# Designing a minibinder for endoribonuclease YbeY

The target is endoribonuclease YbeY from a Dehalococcoidia bacterium.

Target sequence: MPGYTVGIRFETEPGLLDADGLASLVETVLEAEEAPDGSVVGILFTDDEGIRAYNQQYRGIDAATDVLSFEMGNDEAFAGDDANELGDIVVSLESALRQAQAHSWTLQQEVAHLVVHATLHLCGHDHEESPEAEGAMRAREERYLGPLANVHS

Starting binder sequence: MNKYEENYYEARKRILVKLINRFNKLGLSEKQKEAVVDAIDKLRAHVFMIRGPVTLESMLEDLKEEGILSEEKIENFLEFRKRYLKKKAQ

Backbone model:
């Protein structure tokens, strides 16, 4: 496998999350999406208060959300050999827990879904461009989440 | 500190070093310097922890103490950033 690096930090209690499993999942997505060798993804796990603060500072939206992704590859200041720094993902474990309960999933399953979705955004997929882009992104998510795809509906 | 947390902080240090070095390249225009300040402030929103002990300022100090960034490069950036942010606030 290419030499991918996944950074993970918890600023809230991680619960029963398997960080090794999440890192391996991100690496699997990066490899299948042919991300450049040496690509780096960072993940910050926080709570609703934390992600609200990040959302306000980054997007000017004073509201909690479940996940934020911060793409670095399109910023002029990162031009040159910065392709290795794909970006960062911020997840609220409070939101993820509520969504897991609503989906009848474990916390790990919900977080895996959010992280795959955000990783695909960092790889340049954007489901908001068209219905075709939404469908393609959902199909990729189903491929990577395999066992979890059967619990979506 | 486990390996994933180390990866997290090392990636942020690496990005910051690249941006500070770019800021200090000869021949940058005022607009190019402003763009680097804006990129670093964007990093504060999603790379540096708002709620944690690691801030932009603490990381710059660590990089200075480790000898990775010179005091001069850091001061050039901070002085420019101060003026730029004041101008933006007007």
């Amino acid at each position: 496998m290419p030499g991918y690096t996944v950074g993970i930090r918890f600023e809230t209690e991680p619960g029963l999350l398997d960080a090794d499993g999440l890192a391996s999942l991100v690496e699997t997505v990066l490899e299948a999406e042919e991300a450049p060798d040496g690509s780096v993804v960072g993940i910050l796990f926080t709570d609703d208060e934390g992600i609200r603060a990040y959302n306000q500072q980054y997007r000017g939206i004073d509201a909690a959300t479940d996940v934020l992704s911060f793409e670095m590859g399109n910023d002029e200041a990162f031009a040159g050999d910065d392709a290795n720094e794909l970006g960062d993902i911020v997840v609220s474990l409070e939101s993820a827990l509520r969504q897991a309960q609503a989906h009848s999933w474990t916390l790990q399953q919900e977080v895996a879904h959010l992280v795959v979705h955000a990783t695909l955004h960092l790889c340049g997929h954007d489901h908001e461009e068209s219905p075709e882009a939404e469908g393609a992104m959902r199909a990729r998510e189903e491929r990577y989440l395999g066992p979890l795809a059967n619990v979506h509906s | 500190m486990n390996k994933y947390e180390e990866n997290y902080y090392e990636a942020r240090k690496r990005i910051l070093v690249k941006l500070i070095n770019r800021f200090n390249k000869l021949g940058l225009s005022e607009k190019q310097k402003e763009a680097v300040v804006d990129a670093i402030d964007k990093l504060r929103a999603h790379v540096f922890m708002i709620r944690g002990p690691v801030t932009l300022e603490s990381m710059l100090e660590d990089l200075k103490e480790e000898g990775i960034l010179s005091e001069e490069k850091i001061e050039n950036f901070l002085e420019f950033r101060k003026r730029y942010l004041k101008k933006k606030a007007q």

All structures and binding effects here are computed predictions, so experiments might show something different.

## Round 1

What does A39V, in the binder's second helix, do to the starting design?

Result: Predicted affinity is essentially unchanged, so the starting design remains the reference, the best design so far. Ala39 rests against the target's Phe78. The larger valine also reaches target Asp75 and Ala77, with no evident benefit.

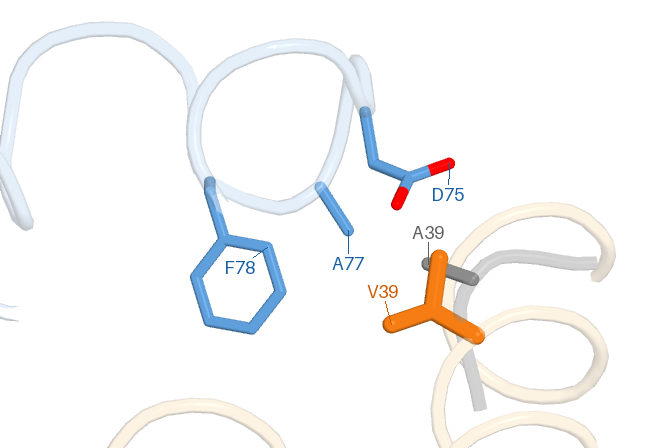
A39V, with the old side chain in gray, the new one in orange, and target Asp75, Ala77 and Phe78 in blue. Dashes in these pictures mark polar contacts in a single prediction; the text counts only contacts that most of the models share.

## Round 2

What happens when I15R puts a charge in the first helix?

Result: The design comes out level with the reference and is not kept. Ile15 lies against target Met72, Phe78 and Glu85. Arginine forms a salt bridge with Glu85 but leaves Phe78, so the charge pairing may only offset lost hydrophobic contact.

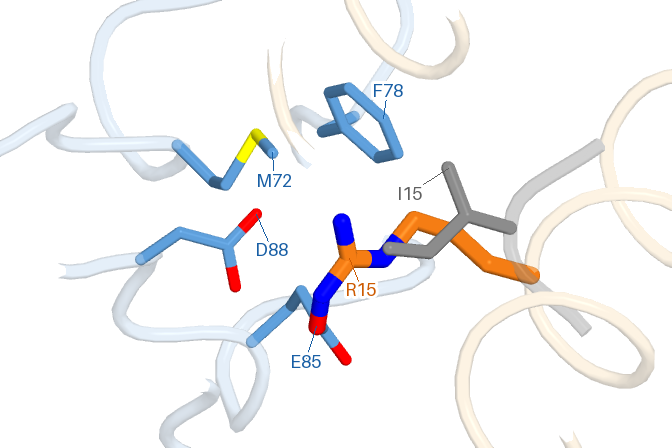
I15R beside target Met72, Phe78, Glu85 and Asp88.

## Round 3

How do Y9W and R14Y, both in the first helix, fare together?

Result: Predicted binding stays about the same, and the reference stands. Tyr9 hydrogen-bonds to target Arg9, and Arg14 pairs with target Glu85. Neither replacement holds a steady contact, which suggests that these polar interactions add little to the starting design.

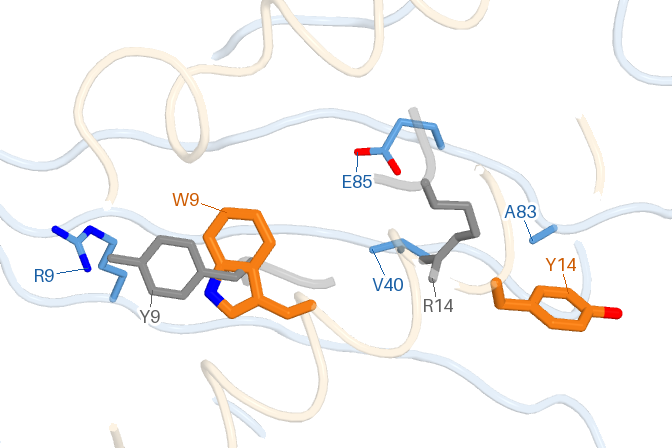
Y9W and R14Y with target Arg9, Val40, Ala83 and Glu85.

## Round 4

What follows when K42M removes a charge from the second helix?

Result: The complex is predicted to be about as stable as before, and the change is dropped. Methionine gives up lysine's salt bridge to target Asp75, stays against Tyr58, and adds contact with Phe70, Met72 and Phe78. The exchange appears to be an even one.

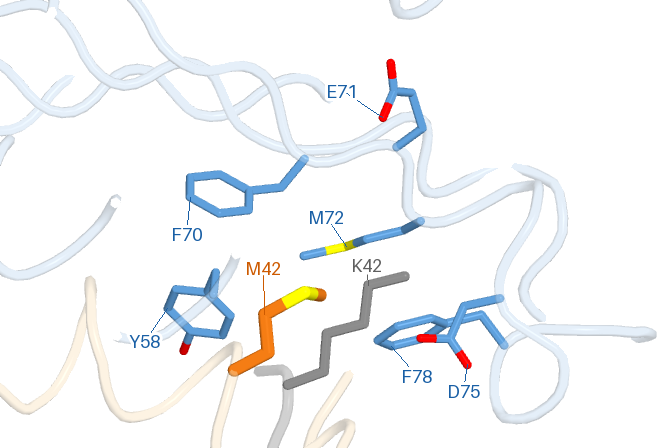
K42M among target Tyr58, Phe70, Met72, Asp75 and Phe78.

## Round 5

What is the effect of K3R in the first helix with I50L in the second?

Result: Predicted affinity holds steady, and neither change is kept. Arg3 forms a salt bridge with target Asp20, which lysine only grazes. Leu50 touches target Ala53 and Tyr54 as isoleucine does, while binder His46 loses contact with target Phe70.

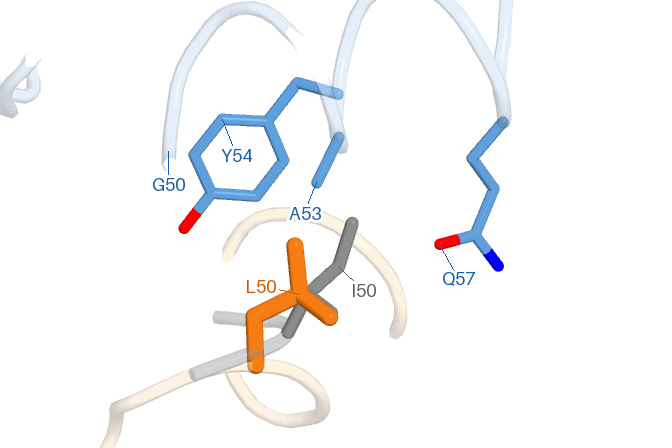
I50L near target Gly50, Ala53, Tyr54 and Gln57.

## Round 6

What comes of reversing charges with K31E in the second helix and K73E in the fourth?

Result: The design is predicted to bind much more tightly and becomes the reference, carrying both changes forward. Neither position has a steady target contact before or after, yet the binder shifts on the target. Its Lys3 pairs with target Asp20, and its Tyr4 gains contact with Gly7 and a hydrogen bond to the Asp20 backbone. Backbone hydrogen bonds from binder Tyr4 and Glu5 to target Ile8 disappear.

An indirect effect of charge is possible, but the contacts do not explain the shift, and neither change can be credited alone.

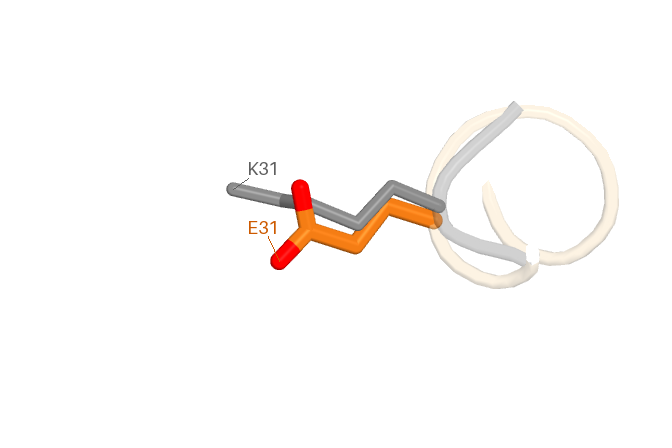
K31E, with the old binder laid onto the new pose and no target residue near enough to draw.

## Round 7

How does the new reference respond to R12Y in the first helix?

Result: Predicted affinity decreases, so Arg12 stays. Arginine forms salt bridges with target Glu85 and Asp88, hydrogen-bonds to the Glu85 backbone, and lies along Val40 and Met72. Tyrosine touches only target Leu86. This acidic patch probably favors a long, positively charged side chain.

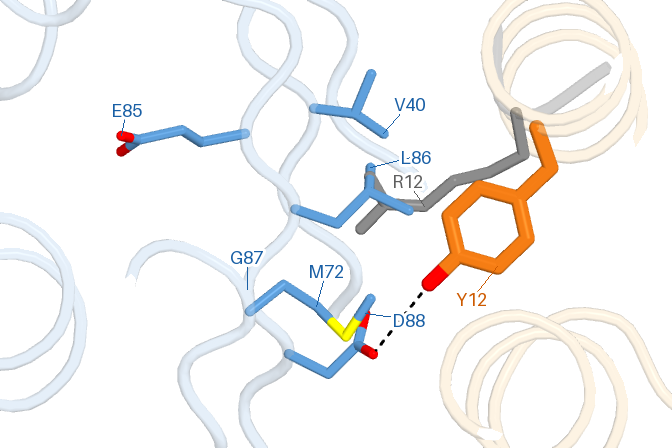
R12Y with target Val40, Met72, Glu85, Leu86 and Asp88.

## Round 8

What if I50T places a small polar side chain in the second helix?

Result: The change is predicted to destabilize the complex greatly and is discarded. In the shifted pose, Ile50 nestles among target Gly7, Gly42, Ile43, Leu44 and Asp88. Threonine makes no lasting contact, probably because it is too short and polar to fill that site.

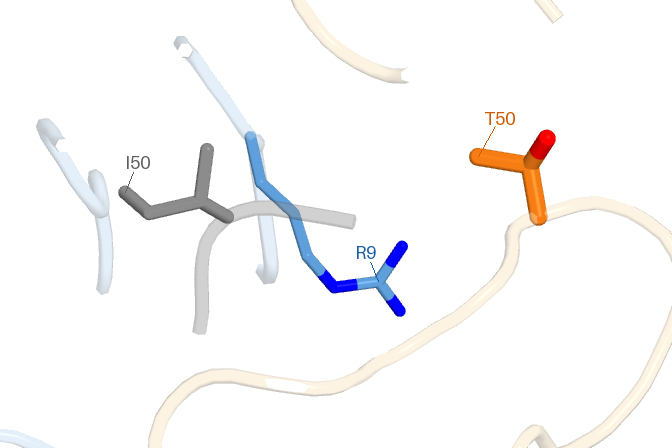
I50T and target Arg9, with the old binder laid onto the new pose.

## Round 9

What do the aspartates of N7D and Y8D do in the first helix?

Result: The pair comes out far behind in the prediction and is dropped. Position 7 only brushes target Thr5 either way. Tyr8 covers target Gly7, Val40, Val41 and Gly42 and hydrogen-bonds to Asp88, whereas Asp8 retains just Gly7. Losing the ring and placing a negative charge near Asp88 are plausible causes, though the changes are not tested separately.

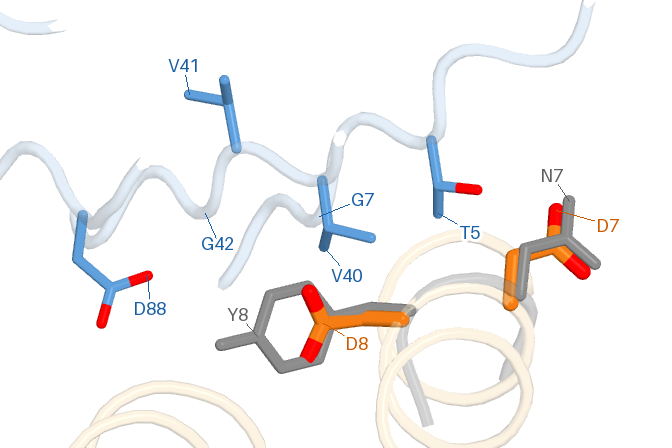
N7D and Y8D with target Thr5, Gly7, Val40, Val41, Gly42 and Asp88.

## Round 10

How does Y4A, near the start of the first helix, affect the design?

Result: It is predicted to bind far more weakly, and the reference stands. Tyr4 sits against target Gly7, Ile8, Ala19, Asp20 and Ala23, hydrogen-bonding to the side chain and backbone of Asp20. The alanine variant cannot be placed reliably on the target, which suggests that tyrosine anchors the binder.

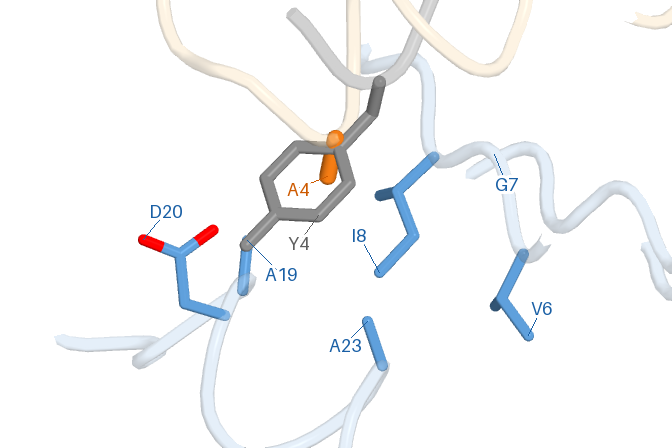
Y4A with target Gly7, Ile8, Ala19, Asp20 and Ala23.

## Round 11

What happens when A39L adds bulk to the second helix?

Result: The design comes out behind in the prediction, so Ala39 remains. Leucine, like alanine, touches only target Phe78, while binder Arg12, Ile15 and Ile50 lose contact with target Met72, Phe78 and Gly7, respectively. The larger side chain may nudge the surfaces apart. Valine is neutral in round 1, but it is smaller and is tested in the earlier pose.

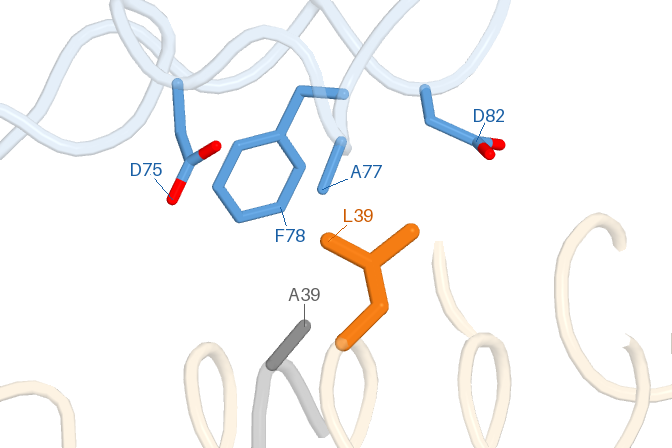
A39L near target Asp75, Ala77, Phe78 and Asp82.

## Round 12

How does L19I in the first helix combine with K42M in the second?

Result: Predicted affinity hardly moves, and neither change is adopted. Ile19 preserves leucine's contact with target Phe78. Met42 trades a hydrogen bond to the backbone of target Glu71 for contact with Met72 and Gly73, echoing the even exchange of round 4.

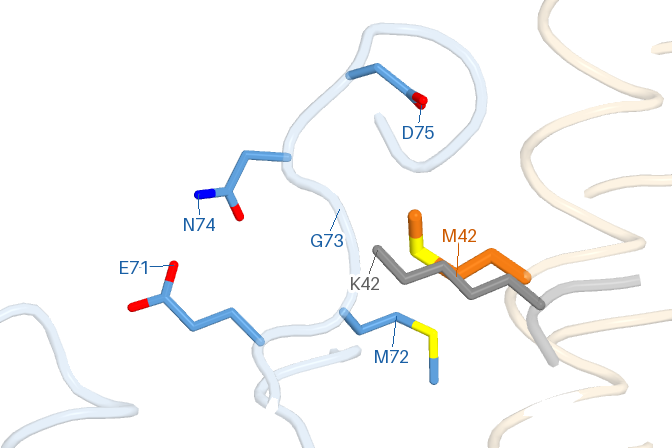
K42M alongside target Glu71, Met72, Gly73, Asn74 and Asp75.

## Round 13

What does a flexible, nonpolar side chain do in the change Y4M?

Result: Predicted affinity decreases sharply, and Tyr4 is retained. Methionine still reaches target Ile8 and Ala19 but lacks tyrosine's hydrogen bonds to Asp20, and binder Lys3 loses its salt bridge to that residue. New contacts elsewhere, including binder Lys42 with target Asp75, do not appear to compensate.

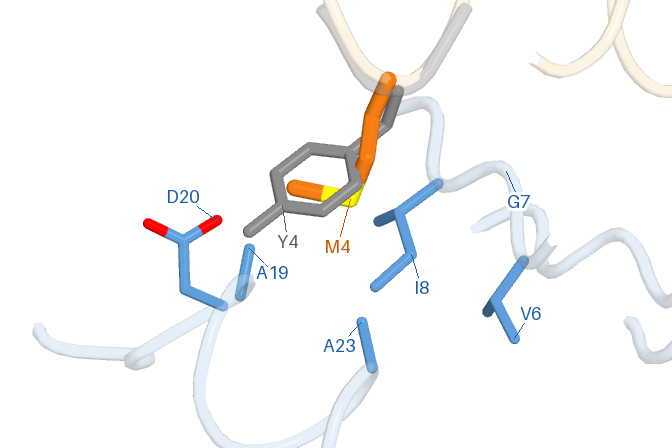
Y4M beside target Ile8, Ala19, Asp20 and Ala23.

## Round 14

And what does a polar side chain do there, with Y4Q?

Result: This variant is predicted to bind more weakly than the reference and is set aside. Glutamine only skims the target around Ile8, Asp20 and Ala23, and the salt bridge from binder Lys3 is again lost. The setback is smaller than with alanine or methionine, but all three suggest that the site suits tyrosine's combination of ring and hydroxyl.

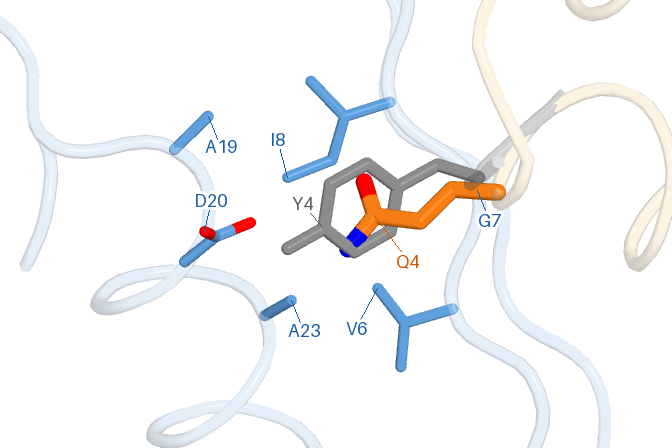
Y4Q with target Val6, Gly7, Ile8, Asp20 and Ala23.

## Round 15

Where do N7S in the first helix and R51Q in the second leave the design?

Result: Together they are predicted to destabilize the complex and are not kept. Both positions stay at the margin, 7 near target Thr5 and 51 near target Arg9. Elsewhere, binder Tyr4 loses its hydrogen bond to the target's Asp20 backbone, and binder Met49 its backbone bond to Arg9. The changed residues' own contacts do not explain the outcome.

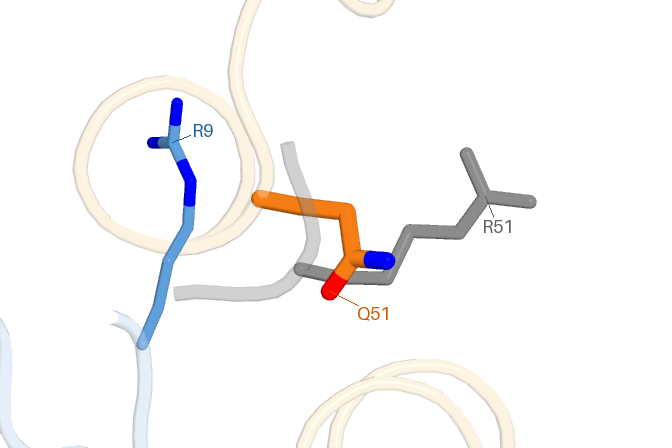
R51Q next to target Arg9.

## Round 16

What happens when L19F introduces an aromatic ring in the first helix?

Result: The design falls far behind in the prediction, and the reference is unchanged. Phenylalanine keeps leucine's contact with target Phe78 and adds Ala77, but the binder moves. The starting design's backbone bonds to target Ile8 return, while the contacts that binder Lys3 and Tyr4 gain in round 6 vanish. The bulky ring may fit poorly in the reference pose.

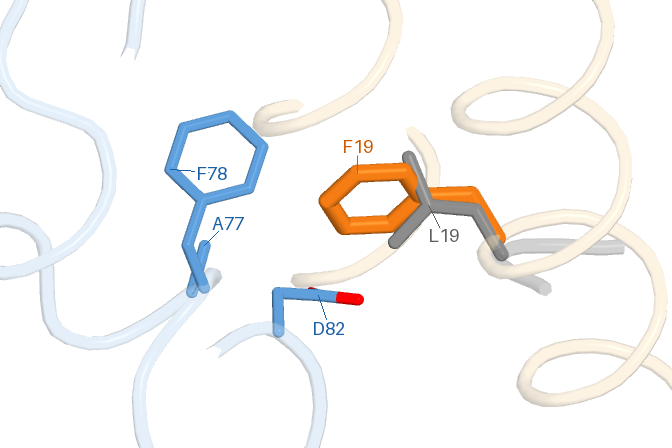
L19F with target Ala77, Phe78 and Asp82, the old binder laid onto the new pose.

## Round 17

How does R22F, a turn farther along that helix, fare?

Result: Predicted affinity decreases greatly, so Arg22 stays. Arginine only grazes target Glu76 and Ala77, and phenylalanine only Ala77, so local contacts explain little. Binder Tyr8 and Arg12 lose packing against target Asp88 and Val40, respectively. Removing a positive charge near an acidic stretch of the target may contribute.

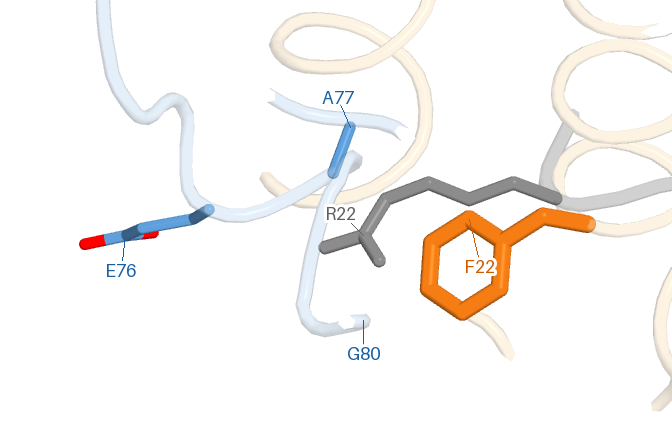
R22F near target Glu76, Ala77 and Gly80.

## Round 18

What is the effect of a polar ring in the first helix, with L19H?

Result: The change is predicted to stabilize the complex greatly, and this design becomes the reference. Histidine keeps the contact with target Phe78 and adds a hydrogen bond to Glu85, which leucine, isoleucine and phenylalanine side chains cannot make. Binder Lys18 gains a salt bridge and a hydrogen bond with target Asp81, and binder Arg22 meets Phe78 as Ile15 leaves it. A compact polar ring seems to suit this border between aromatic and acidic surface.

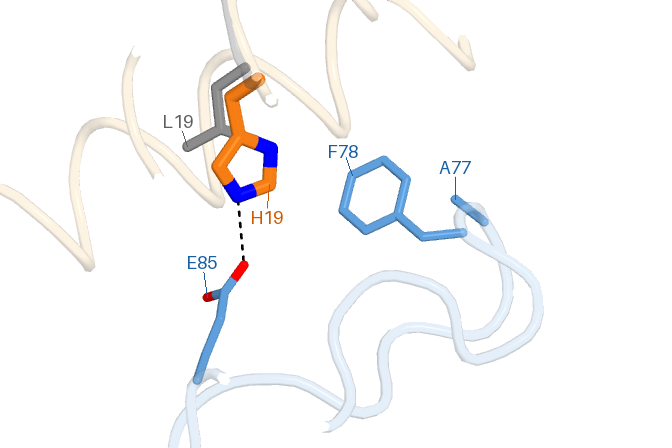
L19H with target Ala77, Phe78 and Glu85.

## Which design is best overall?

The round 18 design carries L19H, K31E and K73E. It is predicted to bind much more tightly than the start, with a confidently modelled interface.

Final binder sequence: MNKYEENYYEARKRILVKHINRFNKLGLSEEQKEAVVDAIDKLRAHVFMIRGPVTLESMLEDLKEEGILSEEEIENFLEFRKRYLKKKAQ

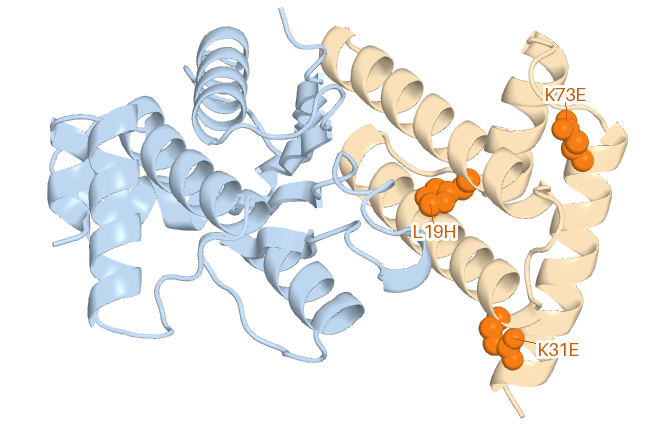
The final complex, with the target in pale blue, the binder in pale orange, and the side chains changed by L19H, K31E and K73E as orange spheres.

## What does this target want from a binder?

On the first helix, the predictions favor Tyr4 for packing and hydrogen bonding around target Asp20, a positive Arg12 facing Glu85 and Asp88, and the small polar ring of His19 between Phe78 and Glu85. They also favor keeping binder Arg22 and probably Tyr8, though the latter is tested only in a pair.

On the second helix, they favor a hydrophobic Ile50 against the target's strands and a small residue at position 39 beside target Phe78. Binder His46 and Met49 contact target Phe70 and Asp88 but are never varied, while position 42 tolerates lysine or methionine. Away from the interface, binder Glu31 and Glu73 are favored as a pair.

The predictions argue against alanine, methionine or glutamine at binder position 4, threonine at 50, leucine at 39, phenylalanine at 19, and the aromatic replacements tried for Arg12 and Arg22. An extra local contact appears to be worth little if it disturbs the fit elsewhere.